Q: What surface does this minibinder cover on its target, a tautomerase cis-CaaD-like domain-containing protein from Mycobacteriales?

Target: MPLWNVYCAEGTYSNEEKRAFAEAITDIYASPANGIPDMAMPRFYVVVVFHDVRRDSLFIGGVARNDFVRFSIDHIAYAMPVELREPLLKFINKSIHPYVRDRGLDWEIHIDDTPLDQWTVQGMRPPDPGSEQMKRWIDENKPSKPMPSAAATA

Starting binder: NKEQKKKLKKLIKKAIKKGNISIAIMAIAFLVFIADEDNDEDDFPDIASLLKELFKKAGDNKKELKKRLLNVNFGKDGKVSKKVAKYIKKLA

Structure prediction before any mutation:
């Protein structure tokens, strides 16, 4: 699942701006109009956490910066060709411009891939892409068991 | 830039040959995105050729492929993305 940890100085974004930014980030992965091409995942897969750092407590090159945003992103490792890594980063960087570049903020991103077998959602393994369970998770926008409700009460 | 485009074109041809349709779609869309960022309409003939190869590879699945490609975000207002969208509508 995409996990975005966004580190910024306290006051960089209002609560409404955080909501709008989180929506834009979610649309990168789960919107046909604005998202990664031929990508299908439920919207709830995308988790965004804003970490408001006390002013003068974020340092770049030993200097306090209140106009810098650091993105630490985790993706589920898929068998994606290495040739797509740079284009994907370029697309992500372009997608966030309204919230960083266009606001005169400096920023830095890195993406880590986490093996699929090290992910659980509500204790369940993420379904395979294209599976019936994945289709159900996308449609319902929530994790649901493949088992009858009796298993859920056990 | 030109090196990224070369790598993507090579990947697209490889993905088409192997029948890996999703990788081909992703790589074509990223190629279009880069071409629009560079404002380089000269890339369109190569992209059109790659799309023809992809549709030829699809065989009986051309209608489904067209559907998937029309759902792809090729960029908002780019000149290359607009040409590509029009071209896809003419294919299959």
């Amino acid at each position: 699942m995409p996990l975005w940890n966004v580190y910024c100085a306290e006051g960089t974004y209002s609560n409404e701006e955080k909501r709008a930014f989180a929506e834009a980030i979610t649309d990168i992965y789960a919107s046909p109009a604005n998202g990664i091409p031929d990508m299908a995942m439920p919207r709830f897969y995308v988790v965004v956490v804003f970490h408001d750092v006390r002013r003068d407590s974020l340092f770049i090159g030993g200097v306090a910066r209140n106009d810098f945003v650091r993105f630490s992103i985790d993706h589920i490792a898929y068998a994606m060709p290495v040739e797509l890594r740079e284009p994907l980063l370029k697309f992500i960087n372009k997608s966030i411009h309204p919230y960083v570049r266009d606001r005169g903020l400096d920023w830095e991103i890195h993406i880590d891939d986490t093996p699929l077998d090290q992910w659980t959602v509500q204790g369940m393994r993420p379904p395979d892409p294209g599976s019936e369970q994945m289709k159900r998770w996308i449609d319902e926008n929530k994790p649901s068991k493949p088992m009858p409700s009796a298993a859920a009460t056990a | 830039n030109k090196e990224q485009k070369k790598k993507l074109k090579k990947l697209i041809k490889k993905a088409i040959k192997k029948g890996n349709i999703s990788i081909a779609i992703m790589a074509i869309a990223f190629l279009v995105f880069i071409a629009d960022e560079d404002n380089d309409e000269d890339d369109f003939p190569d992209i059109a050729s790659l799309l023809k190869e992809l549709f030829k590879k699809a065989g009986d699945n051309k209608k489904e492929l067209k559907k998937r490609l029309l759902n792809v975000n090729f960029g908002k207002d780019g000149k290359v993305s607009k040409k590509v969208a029009k071209y896809i509508k003419k294919l299959a």

A: It covers a loop from P32 to M39 and a helical stretch from E83 to K94, preceded by P81. The target's P37, L84, P87 and F91 offer nonpolar surface, while D38, E83 and K94 carry charges. Binder helix 2 spans the site, flanked by helices 1 and 4. All structures and changes in binding here come from computation, not measurement. Each trial alters the binder's baseline, the best design so far.

Q: Trial 1 is Q to E at position 4, L to E at 11 and F to T at 30. Is predicted binding increased, decreased or unchanged?

A: Greatly decreased, with no reliable placement. L11 lay against target P81, E83 and L84, and F30 against target P87, L88 and F91. Glutamate near an acid and a small polar threonine probably suit these patches poorly.

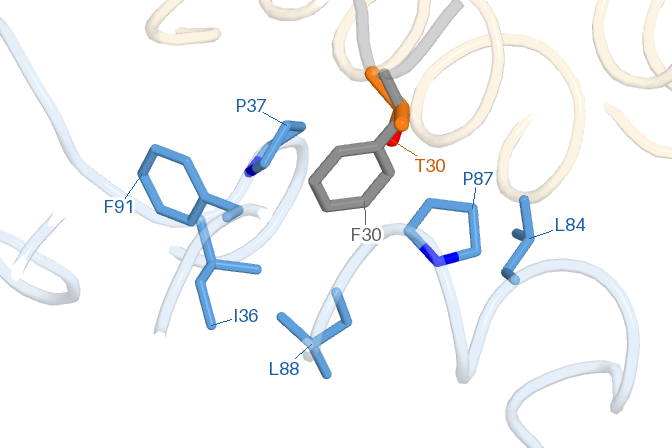
F to T at 30 near target P87, L88 and F91, with old side chains gray, new ones orange and target residues blue. Dashes in these pictures mark polar contacts in a single prediction; the text goes by what most predictions agree on, which may be fewer bonds.

Q: How would trial 2, M to I at position 26, L to V at 65 and N to L at 73, change the modelled interaction?

A: It would weaken it. Position 26 trades target M39 and L84 for D38, and 73 leaves target A33. Position 65 stays off the interface. New contacts with target N34 and P37 apparently don't compensate.

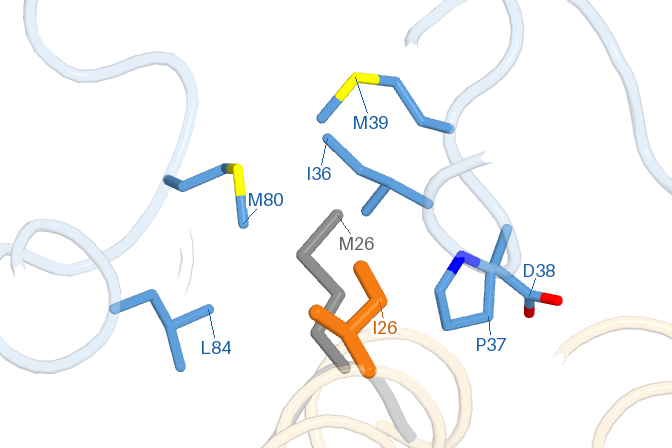
M to I at 26 beside target D38, M39 and L84.

Q: What is predicted for trial 3, F to Y at position 30, F to D at 33 and K to Y at 76?

A: Decline, a steep one, leaving the pose uncertain. F33 rested on target K90, F91 and K94. Aspartate could complement the lysines but cannot replace the ring's nonpolar surface, a plausible cost.

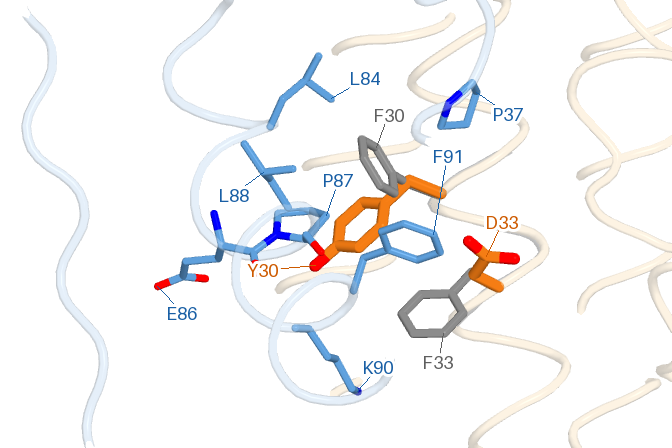
F to Y at 30 and F to D at 33, overlaid on the baseline pose near target P87, K90 and F91.

Q: Is trial 4 a predicted gain in affinity, with K to R at position 14, F to L at 30, G to N at 75 and K to Y at 76?

A: Yes, predicted affinity improves, and this becomes the baseline. R14 forms a salt bridge with target E83 that lysine lacked. L30 keeps target P87 and F91 and swaps L88 for I36, while 75 and 76 make no lasting contact. No substitution can be credited alone.

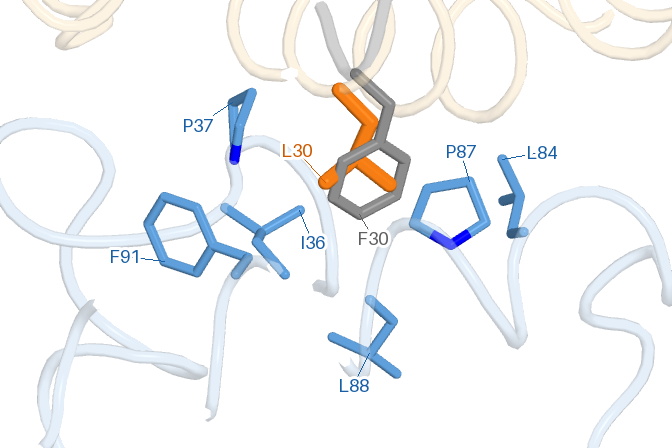
F to L at 30 among target I36, P87 and F91.

Q: Can trial 5, L to F at position 30, D to V at 43 and V to A at 72, be regarded as beneficial?

A: No, it is predicted to be inconsequential, so the baseline stays. F30 regains target L88, A72 still meets target P37, and 43 remains off the interface. Either hydrophobic residue seems acceptable at 30.

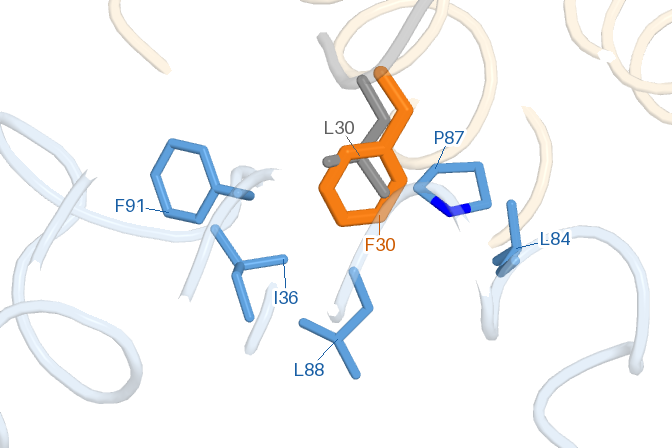
L to F at 30 beside target I36, P87, L88 and F91.

Q: How do you classify predicted binding in trial 6, Q to I at position 4, I to T at 23, M to N at 26 and L to Y at 30?

A: Decreased. Position 4 loses its hydrogen bond to target E86, and 23 draws back from target P81. N26 hydrogen-bonds to the target backbone at P37 and D38, and Y30 reaches target L84 and L88, but both leave target I36. Added polarity on nonpolar surface may be responsible.

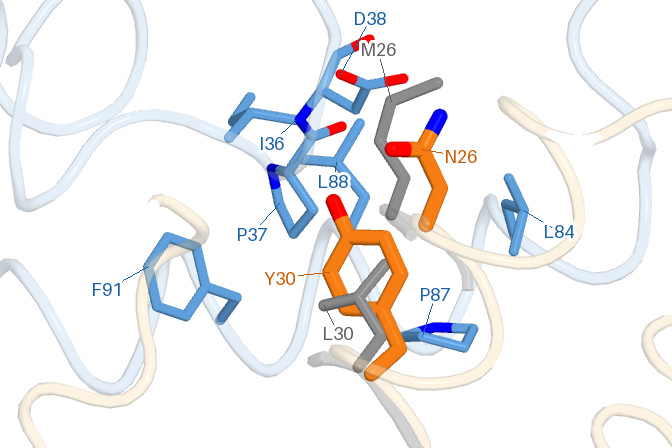
L to Y at 30 and M to N at 26 near target I36, P37, D38 and F91.

Q: What would trial 7 do, with R to K at position 14, L to S at 30, E to D at 37 and N to A at 73?

A: It would greatly weaken predicted binding, and no dependable pose emerges. Serine is probably too small and polar to cover target I36, P87 and F91. The salt bridges from R14 to target E83 and E37 to target K94 may also suffer.

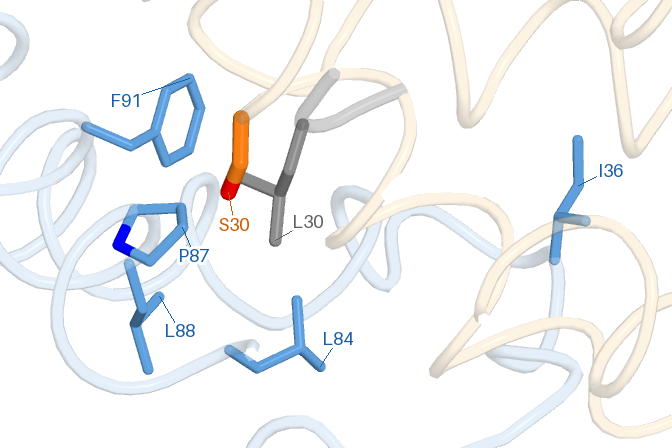
L to S at 30 facing target I36, P87 and F91.

Q: What verdict describes the prediction for trial 8, L to F at position 11, E to K at 37 and N to A at 73?

A: Decline, a large one, with placement unresolved. K37 could repel target K94, F11 may crowd target L84, and alanine lacks the amide N73 could offer the target loop around A33.

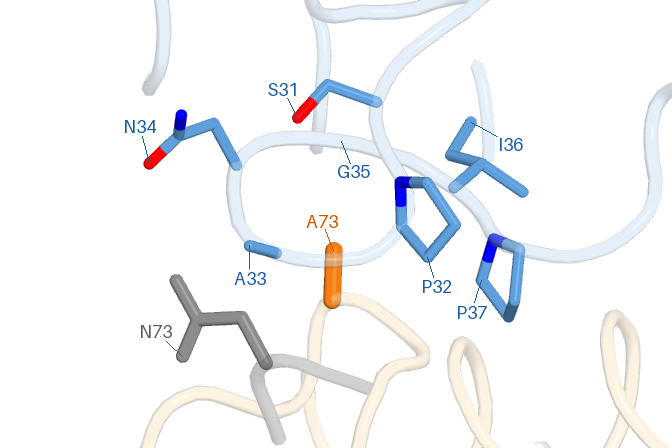
N to A at 73, overlaid on the baseline pose beside target P32 and A33.

Q: Is affinity expected to rise in trial 9, L to Q at position 8, M to Q at 26, A to M at 29 and F to W at 33?

A: No, predicted affinity falls sharply, without a trustworthy pose. Glutamines replace hydrophobic groups that met target P87, I36 and M39, a possible cause. The extra bulk at 29 and 33 cannot be judged separately.

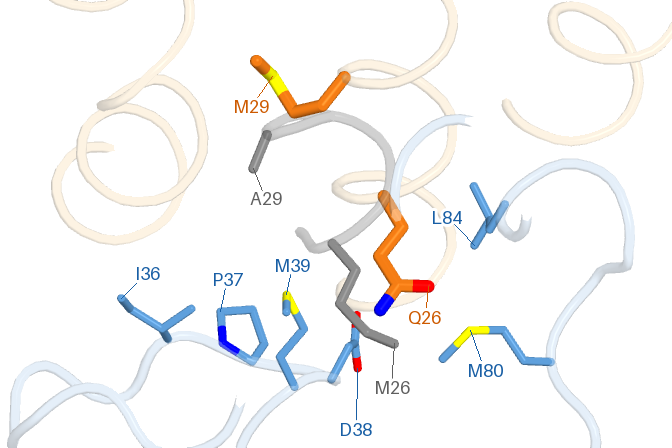
M to Q at 26 and A to M at 29 near target I36, P37 and M39.

Q: Is trial 10 beneficial, with N to L at position 1, L to I at 11 and M to E at 26?

A: No, it is predicted to be very detrimental, and the binder's position is unclear. E26 would put a negative charge beside target D38. Isoleucine may also fit differently at 11, while N1 only grazed the target.

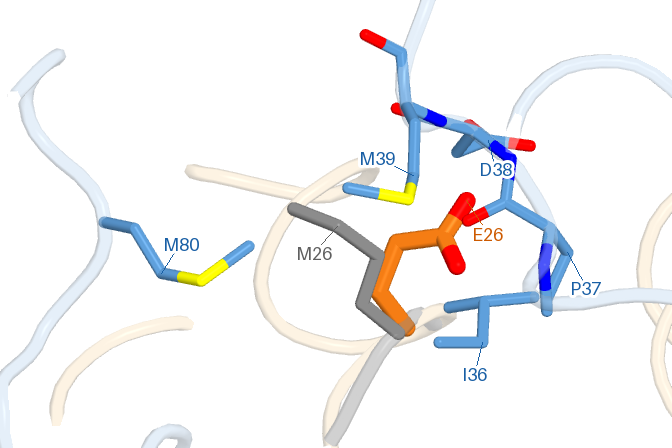
M to E at 26, overlaid on the baseline pose near target I36, D38 and M39.

Q: Which way does predicted binding go in trial 11, M to I at position 26, A to F at 29 and N to E at 71?

A: It increases, making this the baseline. A29 touched only target P37, whereas F29 also reaches G35, I36 and F91, bridging loop and helix. I26 keeps target I36 and D38, and 71 stays marginal. Since I26 also appeared in trial 2, the ring is the likelier contributor, though it is not isolated.

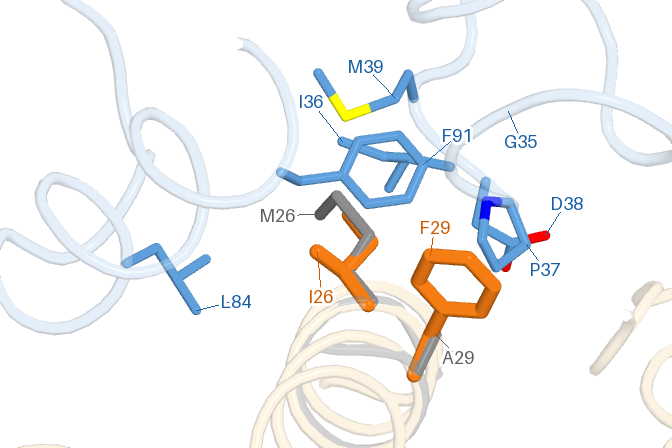
M to I at 26 and A to F at 29 beside target I36, P37, D38 and F91.

Q: How would trial 12, I to D at position 26, F to V at 33 and E to M at 71, affect the modelled interaction?

A: It would weaken it greatly. D26 gains a backbone hydrogen bond to target D38 but brings like charges together. V33 keeps only target F91, losing K90 and K94. M71's closer contact with target P32 seems little compensation.

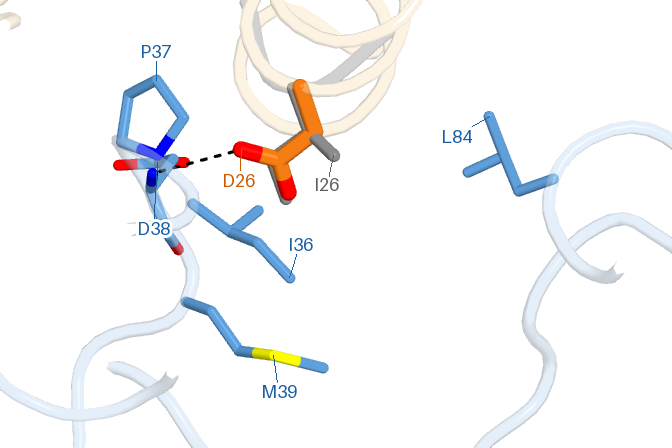
I to D at 26 beside target I36 and D38.

Q: What is predicted for trial 13, V to G at position 72, F to E at 74 and A to V at 85?

A: Improvement, and all three are carried forward. G72 largely releases target P37, while 74 and 85 make no lasting contact. N75 replaces N73 in hydrogen-bonding to the backbone of target A33. The contacts don't clearly explain the gain.

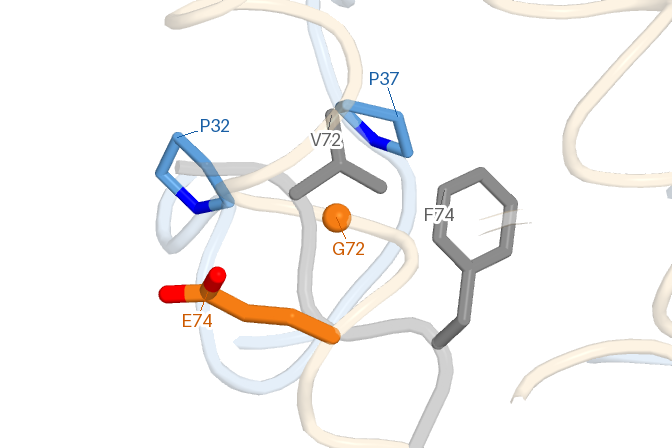
V to G at 72 and F to E at 74, with target P32 and P37.

Q: Does trial 14 gain affinity, with S to A at position 22, I to A at 25 and A to I at 27?

A: No, predicted affinity drops far. A22 cannot keep serine's hydrogen bond to target D38, and A25 loses target P37. I27 reaches target L84, but L11 leaves it and R14 loses its salt bridge, suggesting a shifted fit.

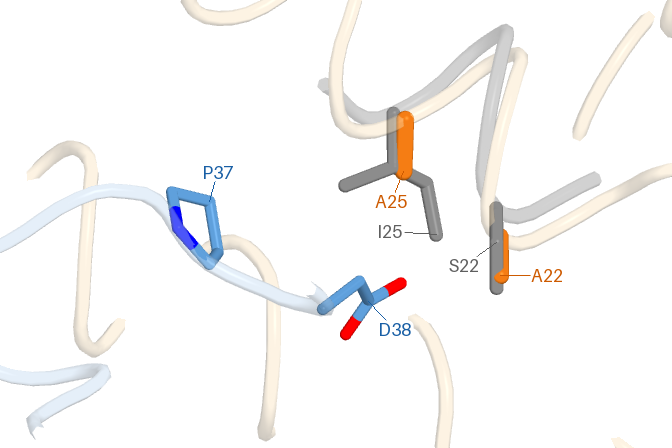
I to A at 25 and S to A at 22 near target P37 and D38.

Q: Is trial 15 beneficial, with F to H at position 33, E to D at 71 and G to L at 72?

A: No, the prediction is strongly detrimental. Like valine, H33 touches target F91 but neither lysine, suggesting that phenylalanine's broad nonpolar face matters. L72 restores contact with target P37, and 71 remains peripheral.

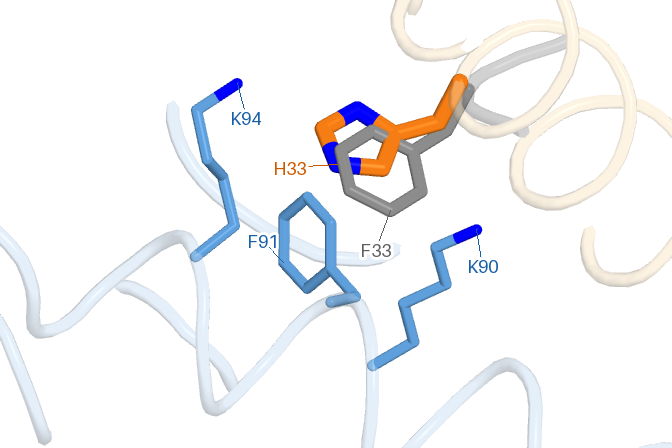
F to H at 33 beside target K90, F91 and K94.

Q: How do you classify predicted binding in trial 16, K to H at position 7, S to H at 22 and I to K at 25?

A: Decreased. H7 meets target E83, and H22 and K25 engage target D38 through hydrogen bonds and a salt bridge. However, 25 loses target P37 and binder R68 loses its own bridge to D38, so the new pairing may merely displace the old.

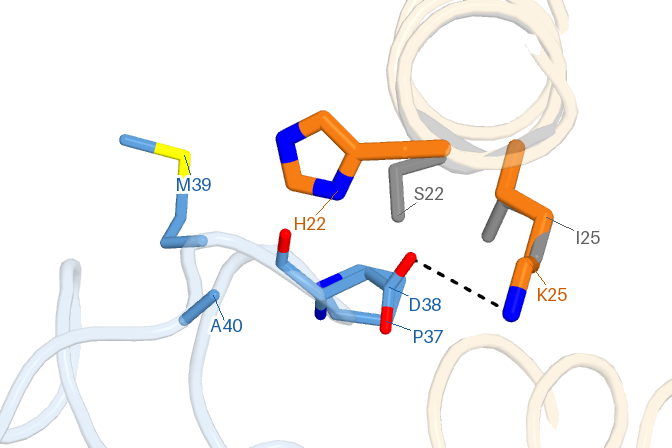
I to K at 25 and S to H at 22 near target P37 and D38.

Q: How would trial 17, K to S at position 7, V to T at 32 and N to G at 39, change modelled binding?

A: It likely wouldn't, and the baseline stands. Position 7 only brushes target E83 either way, and the others stay off the interface.

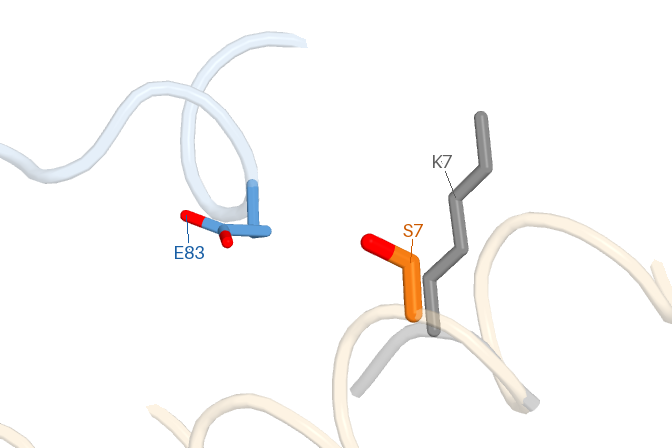
K to S at 7 near target E83.

Q: What word describes the prediction for trial 18, I to V at position 25, A to Q at 27, F to M at 29 and I to L at 34?

A: Decline, a severe one, with no credible pose. The ring spanning target I36, P37 and F91 is gone, and side chains facing target P37 and P87 change shape. Any of these could contribute.

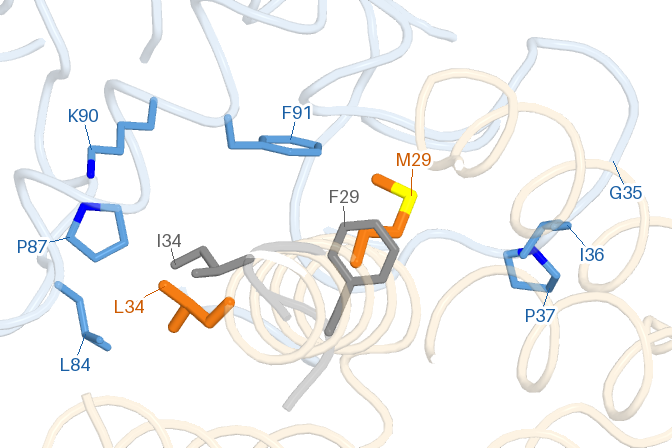
F to M at 29 and I to L at 34 near target I36, P37, P87 and F91.

Q: Which design is best overall?

A: That of trial 13, which also carries the substitutions of trials 4 and 11. It is predicted to bind far better than the start, with a confidently modelled interface.

Its sequence is: NKEQKKKLKKLIKRAIKKGNISIAIIAIFLLVFIADEDNDEDDFPDIASLLKELFKKAGDNKKELKKRLLEGNENYDGKVSKKVVKYIKKLA

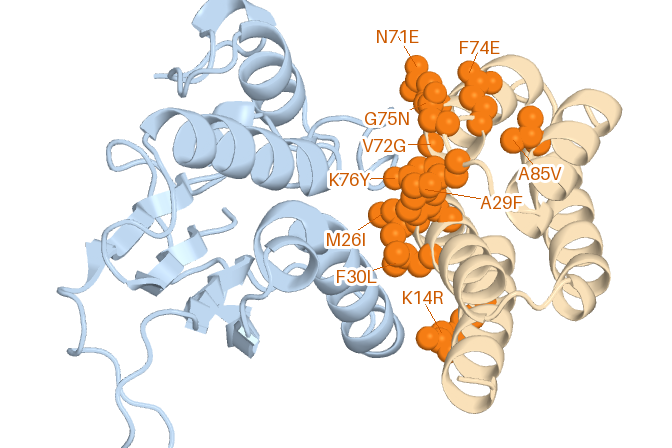
The final complex, with the target pale blue, the binder pale orange and side chains differing from the start as orange spheres.

Q: What does this target want from a binder?

A: The predictions favor a hydrophobic face on helix 2: isoleucine at 25 and isoleucine or methionine at 26 against the target loop, phenylalanine at 29 and 33, and leucine or phenylalanine at 30 against target P87 and F91. Binder L8, L11, I23 and I34 extend that face.

Around it, they favor polar partners: S22 and R68 for target D38, R14 for target E83, E37 for target K94, and asparagine near the backbone of target A33.

They disfavor acids at 11, 26 and 33, small polar residues at 30, and trading nonpolar coverage for extra polar contacts. Because substitutions always come in groups, each preference remains an inference.